Client: The target is a phage head-tail adapter protein: MRYKLFYLETEVPTGQKDQLGNDIMKKVLSATAYAGRFTEWTAEDVNLYGRDLTSSTRKMLCNRITPKQAKDAVRVKIDGKYYQIKSVKDLGRWRLLILNGYRL

The starting antibody Fv is: VH: QITLKESGPTLVKPTQTLTLTCTVSGFSVTDYQVNWIRQPPGKALEWLGVISKKGLKAYNAAFMSRLTITKDNSKNQVVLTMNNMDPVDTATYYCARTSKRRHGYPLDYWGQGTLVTVSS VL: DIQMTQSPSSLSASVGDRVTITCKASQDLQEYVAWYQQKPGKAPKLLIYDTIKLETGVPDRFSGSGYGTDFTFTISSLQPEDIATYFCQQKHRTITTFGQGTKLEIK

In silico complex, binder last:
């Protein structure tokens, strides 16, 4: 199982509102790097999620971010590049992040 | 079932004021933002403006001098008023709902549109 | 204001082809892109939101990608029912901006 350090980017309210009364959001990169544990798509995953998704994304597990951090997350930064989080699944101890466009 | 429907005149003379009404069903205008967009025949979509859940407004700068968007919460309607119409304003006019999506705020439901022709 | 420059303006492809449409933002404001399909005589329909996410009920042959200022919409295998004009869209603060559209035809 391979490890990569990543920084978590979340969207948080600035405390200000726009002209329409919506919260103005900002993107905040975590000060802490987290270890991401990459896993491969199985044949069962390809059947469940389809070939287009599984060929263009990567599964990453992390046990050091909370469910709330994962819910608020928008991207990860790995080796200076940003990758959008397509989805997050809470597996209890682990958060499973599906990353768009990442290749090992 | 979520629907939006534009209604109003289909023919307007130059210099007249256009008034269009967007009647929505399946959601409340107090819960979602509603946008006006137009499309001249064979041309691109042009965003005109938006009215928020609380009645606050934002307009495309190119149109803001002659454009007003209002709403009637009790009738679940959003109204577009556009002054000083010109033949170049001939277009299909749409209303569309802003999604409550986390990020990009896309327009998830659109009315069928109404063609407004401006000519003498 | 952001300008969205879409290319190509029109294109013709065969059933089964991979089709790619690009949308370039005039500056990187870290905003997301949505993609719409508009069939002749109909209102636009949302296909892709938040740059990469499929709207409910949209076939998975449609996909979106991109980062920064360069965004891509792809149809992995073109079907006859995909004849339409496609628009990208970005929202920055309170202002919504559309690309000028790409008309897709089938040979």
């Amino acid at each position: 199982m391979r490890y990569k350090l990543f920084y978590l980017e979340t969207e948080v309210p600035t405390g200000q509102k726009d002209q329409l009364g919506n919260d103005i959001m900002k993107k905040v990169l975590s000060a802490t790097a987290y270890a991401g544990r990459f896993t491969e798509w199985t044949a069962e995953d390809v059947n469940l999620y389809g070939r287009d998704l599984t060929s263009s994304t990567r599964k990453m597990l992390c046990n050091r971010i909370t469910p709330k951090q994962a819910k608020d997350a928008v991207r990860v930064k790995i080796d200076g590049k940003y990758y959008q989080i397509k989805s997050v699944k809470d597996l209890g101890r682990w958060r499973l992040l599906i990353l768009n466009g990442y290749r090992l | 079932q979520i629907t939006l429907k534009e209604s109003g005149p289909t023919l307007v003379k130059p210099t007249q004021t256009l008034t269009l009404t967007c009647t929505v069903s399946g959601f409340s205008v107090t819960d979602y933002q509603v946008n006006w967009i137009r499309q001249p025949p064979g041309k691109a979509l042009e965003w005109l403006g938006v009215i928020s859940k609380k009645g606050l407004k934002a307009y495309n700068a190119a149109f803001m001098s002659r454009l007003t968007i209002t709403k009637d919460n009790s009738k679940n309607q959003v109204v577009l008023t556009m002054n000083n119409m010109d033949p170049v304003d001939t277009a299909t006019y749409y209303c569309a709902r802003t999604s409550k999506r986390r990020h990009g705020y896309p327009l998830d439901y659109w009315g069928q549109g109404t063609l407004v022709t401006v000519s003498s | 204001d952001i300008q969205m420059t879409q290319s190509p303006s029109s294109l013709s492809a065969s059933v089964g082809d991979r089709v790619t449409i690009t949308c370039k933002a005039s500056q990187d404001l870290q905003e997301y892109v949505a993609w719409y399909q508009q069939k002749p005589g109909k209102a636009p329909k949302l296909l892709i939101y938040d740059t990469i996410k499929l709207e409910t009920g949209v076939p998975d042959r449609f996909s979106g990608s991109g980062y920064g200022t360069d965004f891509t919409f792809t149809i992995s295998s073109l079907q006859p029912e995909d004849i339409a004009t496609y628009f990208c869209q970005q929202k920055h603060r309170t202002i919504t901006t559309f690309g000028q559209g790409t008309k897709l035809e089938i040979k």

How does it sit?

Consultant: Every structure and binding outcome here is predicted by computation, not measured. H: and L: mark the heavy and light chains, each numbered sequentially; target residues have no prefix. CDR-H2 and CDR-L3 gather around the loop residue Leu20, CDR-L1 and CDR-L2 rest on strands bearing Lys27 and Gln84, and CDR-H3 reaches Glu11 and Lys71.

Client: What about H:Gln33 to Glu, H:Tyr105 to Phe and L:Lys53 to Arg? The glutamine hydrogen-bonds Asn22, the tyrosine lacks steady contacts, and the lysine grazes Ile85 and Lys86.

Consultant: Predicted binding is improved, making this variant the template for further substitutions. H:Glu33 keeps Asn22, L:Arg53 bonds to Ile85's backbone, and L:Tyr32 to Glu11. The added hydrogen bonds may contribute.

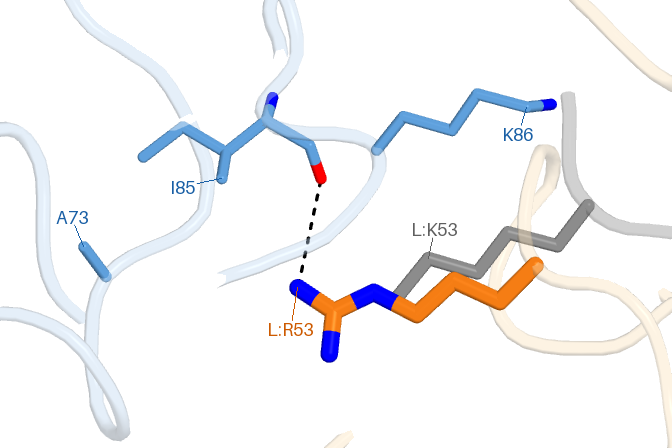
L:Lys53 to Arg near Ala73, Ile85 and Lys86, with the old side chain gray, the new orange and the target blue. Only one of the repeated predictions is pictured each time, with dashes for its possible hydrogen bonds; the description keeps to bonds found in a majority of the models.

Client: And H:Leu56 to Lys, L:Gln30 to Asp, L:Thr51 to Ser and L:Thr94 to Ser? Respectively, they touch Leu20, Lys27, Gln84 (faintly) and Asp18 through Leu20.

Consultant: Computed binding goes up, and all four carry forward. L:Asp30 forms a salt bridge with Lys27 and L:Ser51 hydrogen-bonds Gln84, though no substitution earns individual credit.

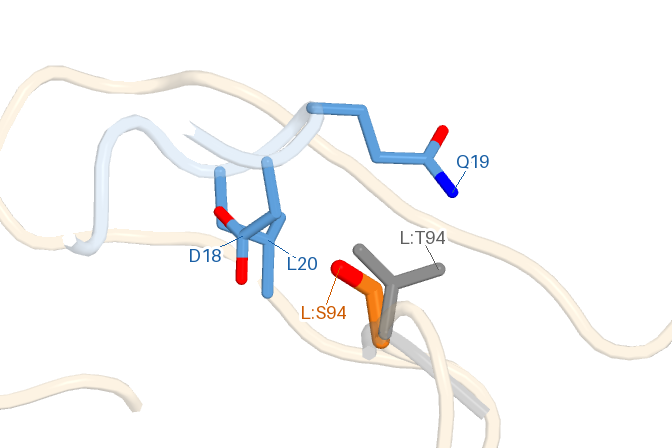
L:Thr94 to Ser beside Asp18, Gln19 and Leu20.

Client: What of H:Ser52 to Ile and H:Lys56 to Val, both against Leu20?

Consultant: The variant badly underperforms in silico, with no reliable pose. Branched side chains may crowd Leu20.

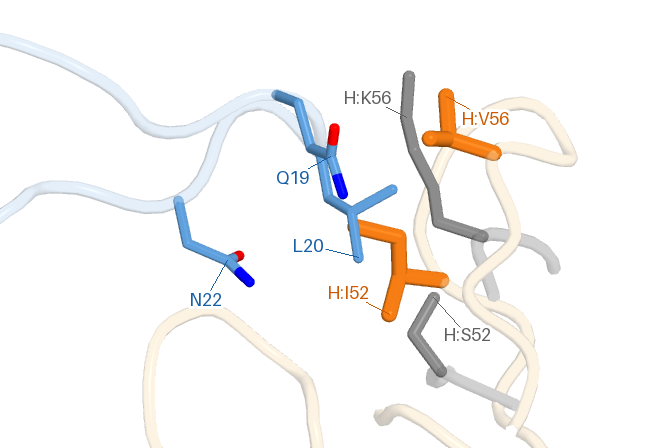
H:Ser52 to Ile and H:Lys56 to Val near Leu20.

Client: L:Tyr32 hydrogen-bonds Glu11 and Lys27; L:Ile52 lies against Gln84, Lys86 and Asn100. Suppose they become Pro and Phe, respectively?

Consultant: Predicted binding is greatly reduced. Proline makes no lasting contact, and phenylalanine misses Asn100. Losing tyrosine's hydrogen bonds plausibly contributes.

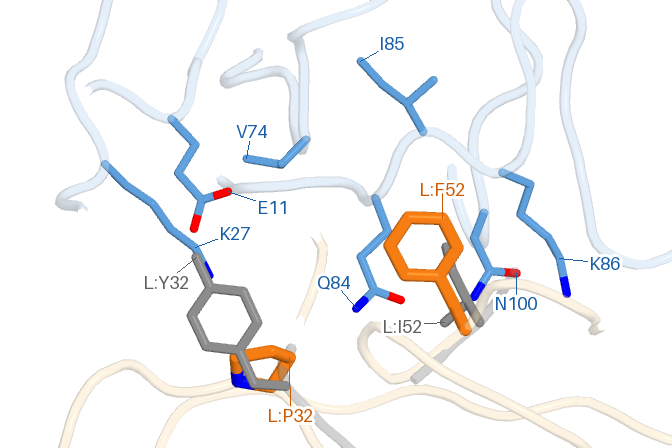
L:Tyr32 to Pro and L:Ile52 to Phe near Glu11, Lys27 and Gln84.

Client: How about H:Ser52 to Ile, H:Ala58 to Val and H:Phe105 to Trp, which currently meet Leu20, Gln19 and Asn22?

Consultant: Computed binding drops sharply. The pose shifts and all three disengage, suggesting too much bulk around this loop.

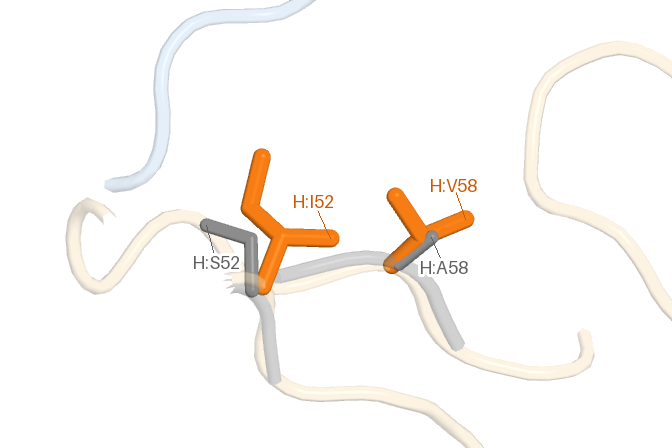
H:Ser52 to Ile and H:Ala58 to Val, with the old binder overlaid on the new pose.

Client: And L:Ile52 to Phe, at the Gln84 patch, with L:Ser94 to Gly, which rests on Gln19 and Leu20?

Consultant: The pair is predicted to be very damaging. Phenylalanine gains Val74 and Ile85 but loses Asn100 and a backbone bond to Lys86, while glycine only skims the loop. Either could be responsible.

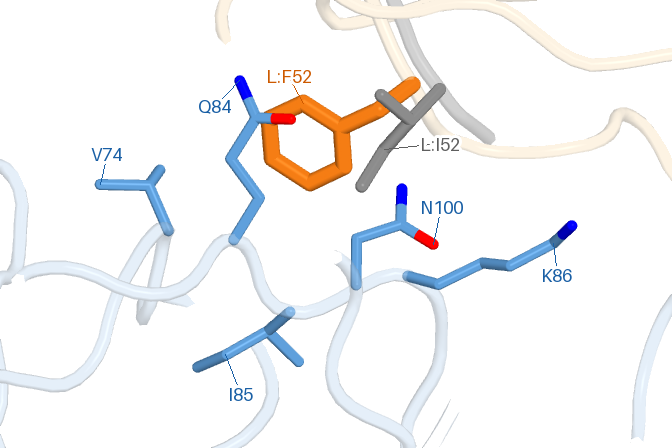
L:Ile52 to Phe among Val74, Gln84, Lys86 and Asn100.

Client: What about L:Ser51 to Gly and L:Arg53 to Lys? Serine bonds to Gln84, arginine to the Ala73 and Ile85 backbones.

Consultant: Predicted binding is essentially unchanged, so the template stays. Only the Ile85 bond survives, suggesting the others are dispensable here.

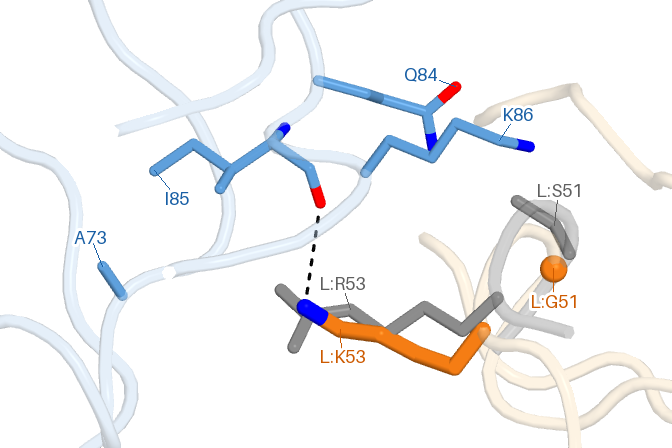
L:Ser51 to Gly and L:Arg53 to Lys near Ala73, Gln84 and Ile85.

Client: Consider H:Ser52 to Tyr, H:Lys56 to Leu, H:Ala58 to His and L:Lys91 to Ile. The alanine touches Gln19; the others meet Leu20, L:Lys91 only lightly.

Consultant: Computed binding falls steeply. H:Tyr52 and H:Leu56 still reach Leu20, but H:Val50 and L:Ile91 do not. Perhaps tyrosine's ring displaces Leu20.

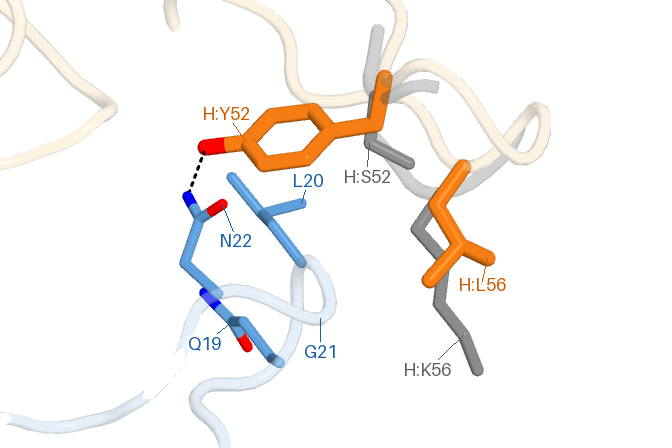
H:Ser52 to Tyr and H:Lys56 to Leu beside Gln19 through Asn22.

Client: And H:Glu33 to Leu with H:Arg102 to His? Glutamate bonds to Asn22, arginine to the Lys71 and Ala73 backbones.

Consultant: This variant underperforms in silico. Those hydrogen bonds vanish, probably because leucine is nonpolar and histidine too short.

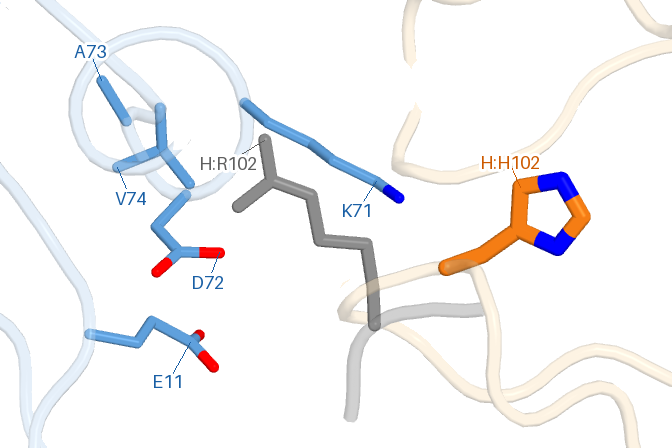
H:Arg102 to His near Lys71, Asp72 and Ala73.

Client: What of H:Pro106 to Asp, L:Glu31 to Thr, L:Ser51 to Thr and L:Arg53 to Lys? Proline has no steady partner, glutamate contacts Lys27 and Val74, and the others bond to Gln84, Ala73 and Ile85.

Consultant: Predicted binding is much reduced. L:Thr31 meets Gln84, but glutamate's salt bridge and those hydrogen bonds disappear, a likely cost. Replacing proline might also alter CDR-H3's shape.

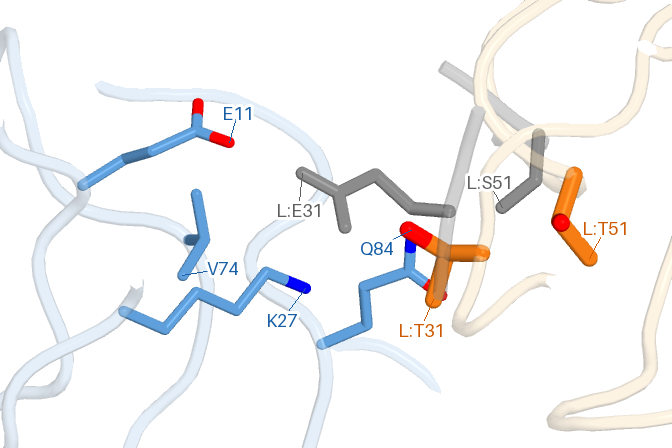
L:Glu31 to Thr and L:Ser51 to Thr near Lys27, Val74 and Gln84.

Client: Suppose H:Phe105 to Ser, L:Ser51 to Thr, L:Arg53 to Asn and L:Lys91 to Arg? Their partners are Asn22, Gln84, Ala73 with Ile85, and marginally Leu20.

Consultant: Computed binding goes down. L:Asn53 bonds to Lys86, but that apparently cannot offset lost Asn22 packing and the broken salt bridge from L:Glu31 to Lys27.

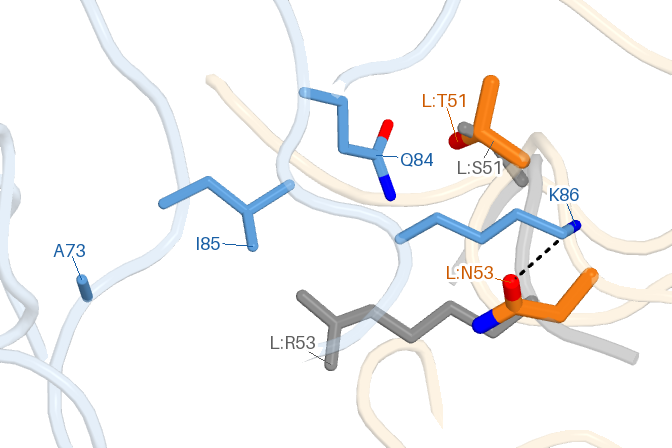
L:Ser51 to Thr and L:Arg53 to Asn near Gln84, Ile85 and Lys86.

Client: And H:Lys57 to Val, L:Glu31 to Trp, L:Asp50 to Asn and L:Arg53 to Glu? Lysine brushes the Leu20 loop, glutamate pairs with Lys27, aspartate lacks steady contacts, and arginine holds target backbone.

Consultant: Together they are predicted to be severely damaging. Tryptophan covers Lys27, Val74, Arg75 and Gln84, yet added packing seems a poor exchange for the salt bridge and arginine's bonds.

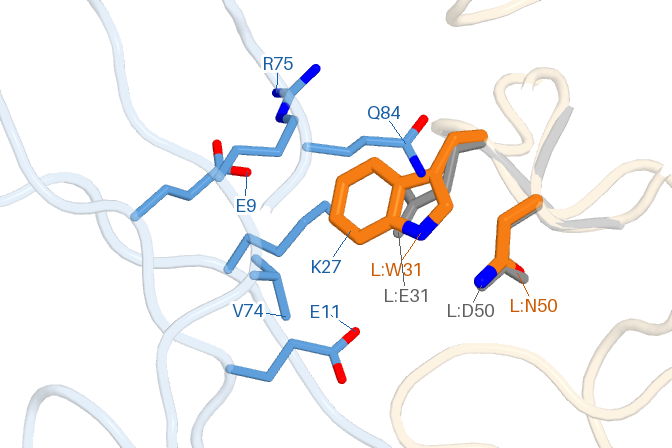
L:Glu31 to Trp and L:Asp50 to Asn near Lys27 and Gln84, with the old binder overlaid on the new pose.

Client: What about L:Asp30 to Gln and L:Lys91 to Arg? Aspartate pairs with Lys27; lysine grazes Leu20.

Consultant: This variant outperforms the template in silico and replaces it. Glutamine hydrogen-bonds and lies against Lys27, while arginine merely skims the Leu20 loop. Less negative charge near Glu9 and Glu11 might help, but the contacts give no clear explanation.

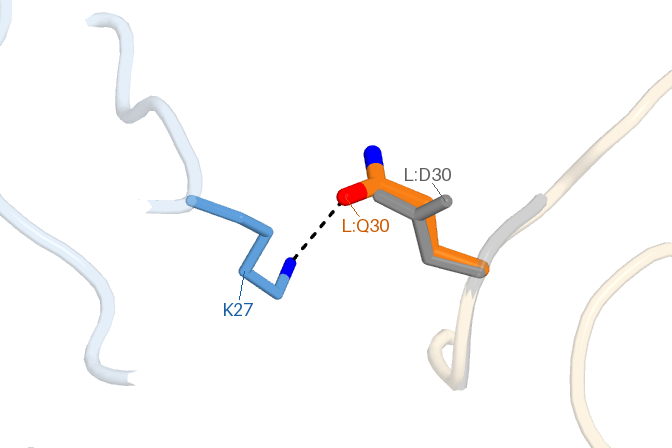
L:Asp30 to Gln beside Lys27.

Client: And H:Lys57 to Trp with H:Ala58 to His, both scarcely reaching Gln19 and Leu20?

Consultant: They are predicted to be tolerated, without gain, and are not kept. Both hydrogen-bond Gln19, tryptophan through its backbone, but L:Ser94 loses Gln19, possibly cancelling any benefit.

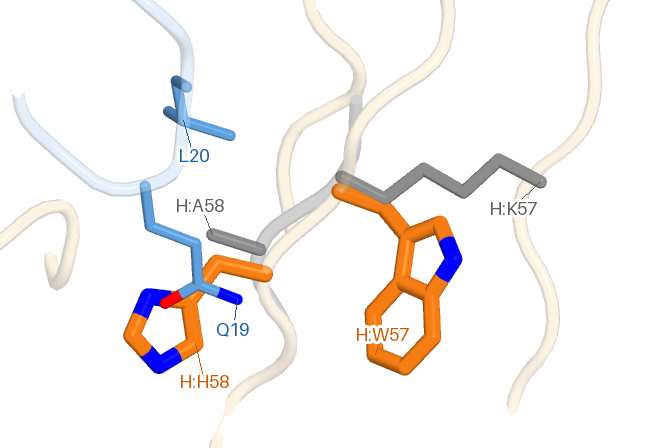
H:Lys57 to Trp and H:Ala58 to His beside Gln19 and Leu20.

Client: How about H:Ser52 to Asp, H:His103 to Gln and L:Arg93 to His? Serine touches Leu20, histidine Glu11 and Met25, and arginine just reaches Gln19.

Consultant: Computed binding drops heavily. L:His93 gains a backbone bond to Gln19, but H:Gln103 loses histidine's packing, and H:Asp52 puts charge against hydrophobic Leu20, probably unfavorably.

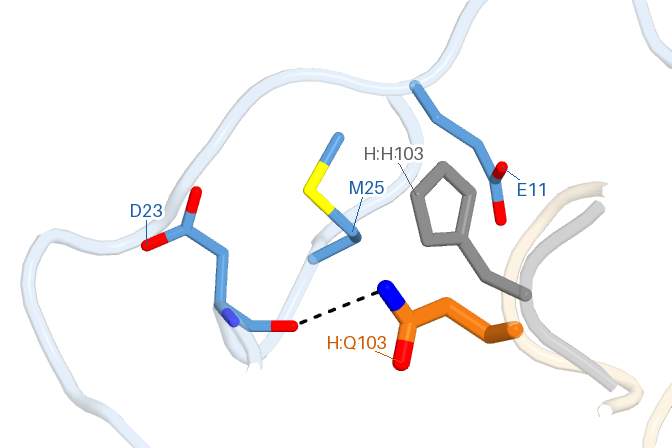
H:His103 to Gln near Glu11 and Met25.

Client: Consider H:Lys56 to Thr, L:Glu31 to Val, L:Tyr32 to Gln and L:Arg53 to Ile. Their main partners are Leu20, Lys27, Glu11 with Lys27, and Ala73.

Consultant: The variant strongly underperforms in silico. Threonine adds a bond to Gln19's backbone, but the three light-chain positions lose their polar interactions, which likely matters more.

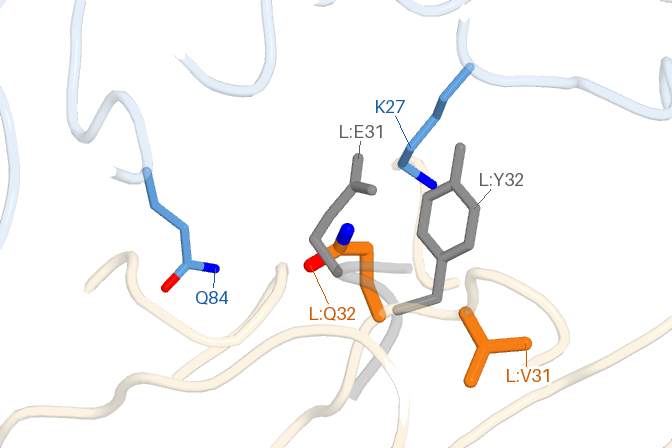
L:Glu31 to Val and L:Tyr32 to Gln near Lys27 and Gln84, with the old binder overlaid on the new pose.

Client: And H:Ala58 to Ile, L:Arg53 to Asn and L:Arg91 to Gly? L:Arg53 bonds to Ala73; the others brush the Leu20 loop.

Consultant: Predicted binding is sharply reduced. Isoleucine meets Gln19 and Leu20, and asparagine Gln84, but the pose shifts. H:Arg102 loses its bonds to target backbone, a plausible cost.

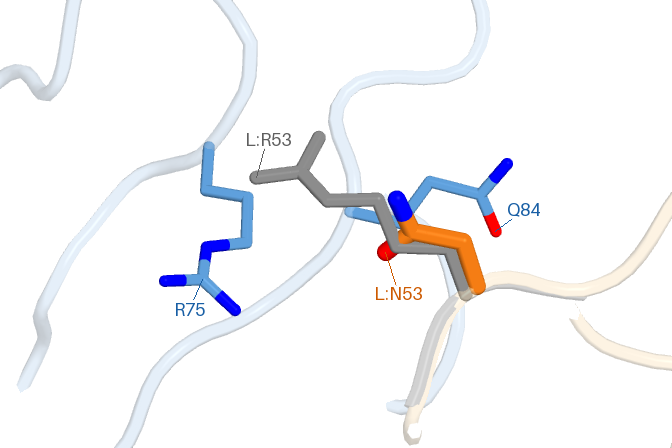
L:Arg53 to Asn near Arg75 and Gln84, with the old binder overlaid on the new pose.

Client: Which design is best overall?

Consultant: The template carrying H:Glu33, H:Lys56, H:Phe105, L:Ser51, L:Arg53, L:Arg91 and L:Ser94. It far outperforms the start in silico, with a confidently predicted interface: VH: QITLKESGPTLVKPTQTLTLTCTVSGFSVTDYEVNWIRQPPGKALEWLGVISKKGKKAYNAAFMSRLTITKDNSKNQVVLTMNNMDPVDTATYYCARTSKRRHGFPLDYWGQGTLVTVSS VL: DIQMTQSPSSLSASVGDRVTITCKASQDLQEYVAWYQQKPGKAPKLLIYDSIRLETGVPDRFSGSGYGTDFTFTISSLQPEDIATYFCQQRHRSITTFGQGTKLEIK

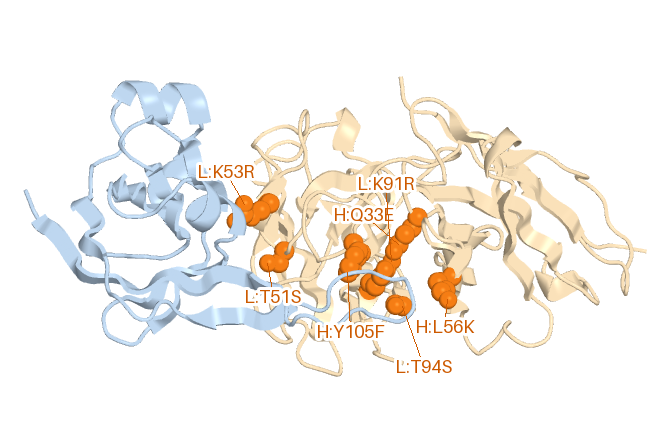
The final complex, target pale blue and binder pale orange, with side chains that differ from the start as orange spheres.

Client: What does this target want from a binder?

Consultant: Substitutions come in groups, so individual preferences are inferences. Around Leu20, the predictions favor compact, uncharged side chains at H:Val50, H:Ser52 and L:Ser94, with Asn22 held by hydrogen-bonding H:Glu33 and aromatic H:Phe105.

Along the strands, they favor polar partners for Lys27 (L:Gln30, acidic L:Glu31 and L:Tyr32, which also bonds to Glu11), the H:His103 ring against Met25, and aliphatic L:Ile52 across Gln84, Lys86 and Asn100. Long, basic donors at H:102 and L:53 suit the backbone around Ala73.

They disfavor combinations that put bulk or charge at H:52, place phenylalanine at L:52, or trade the polar bonds to Lys27 for hydrophobic contact.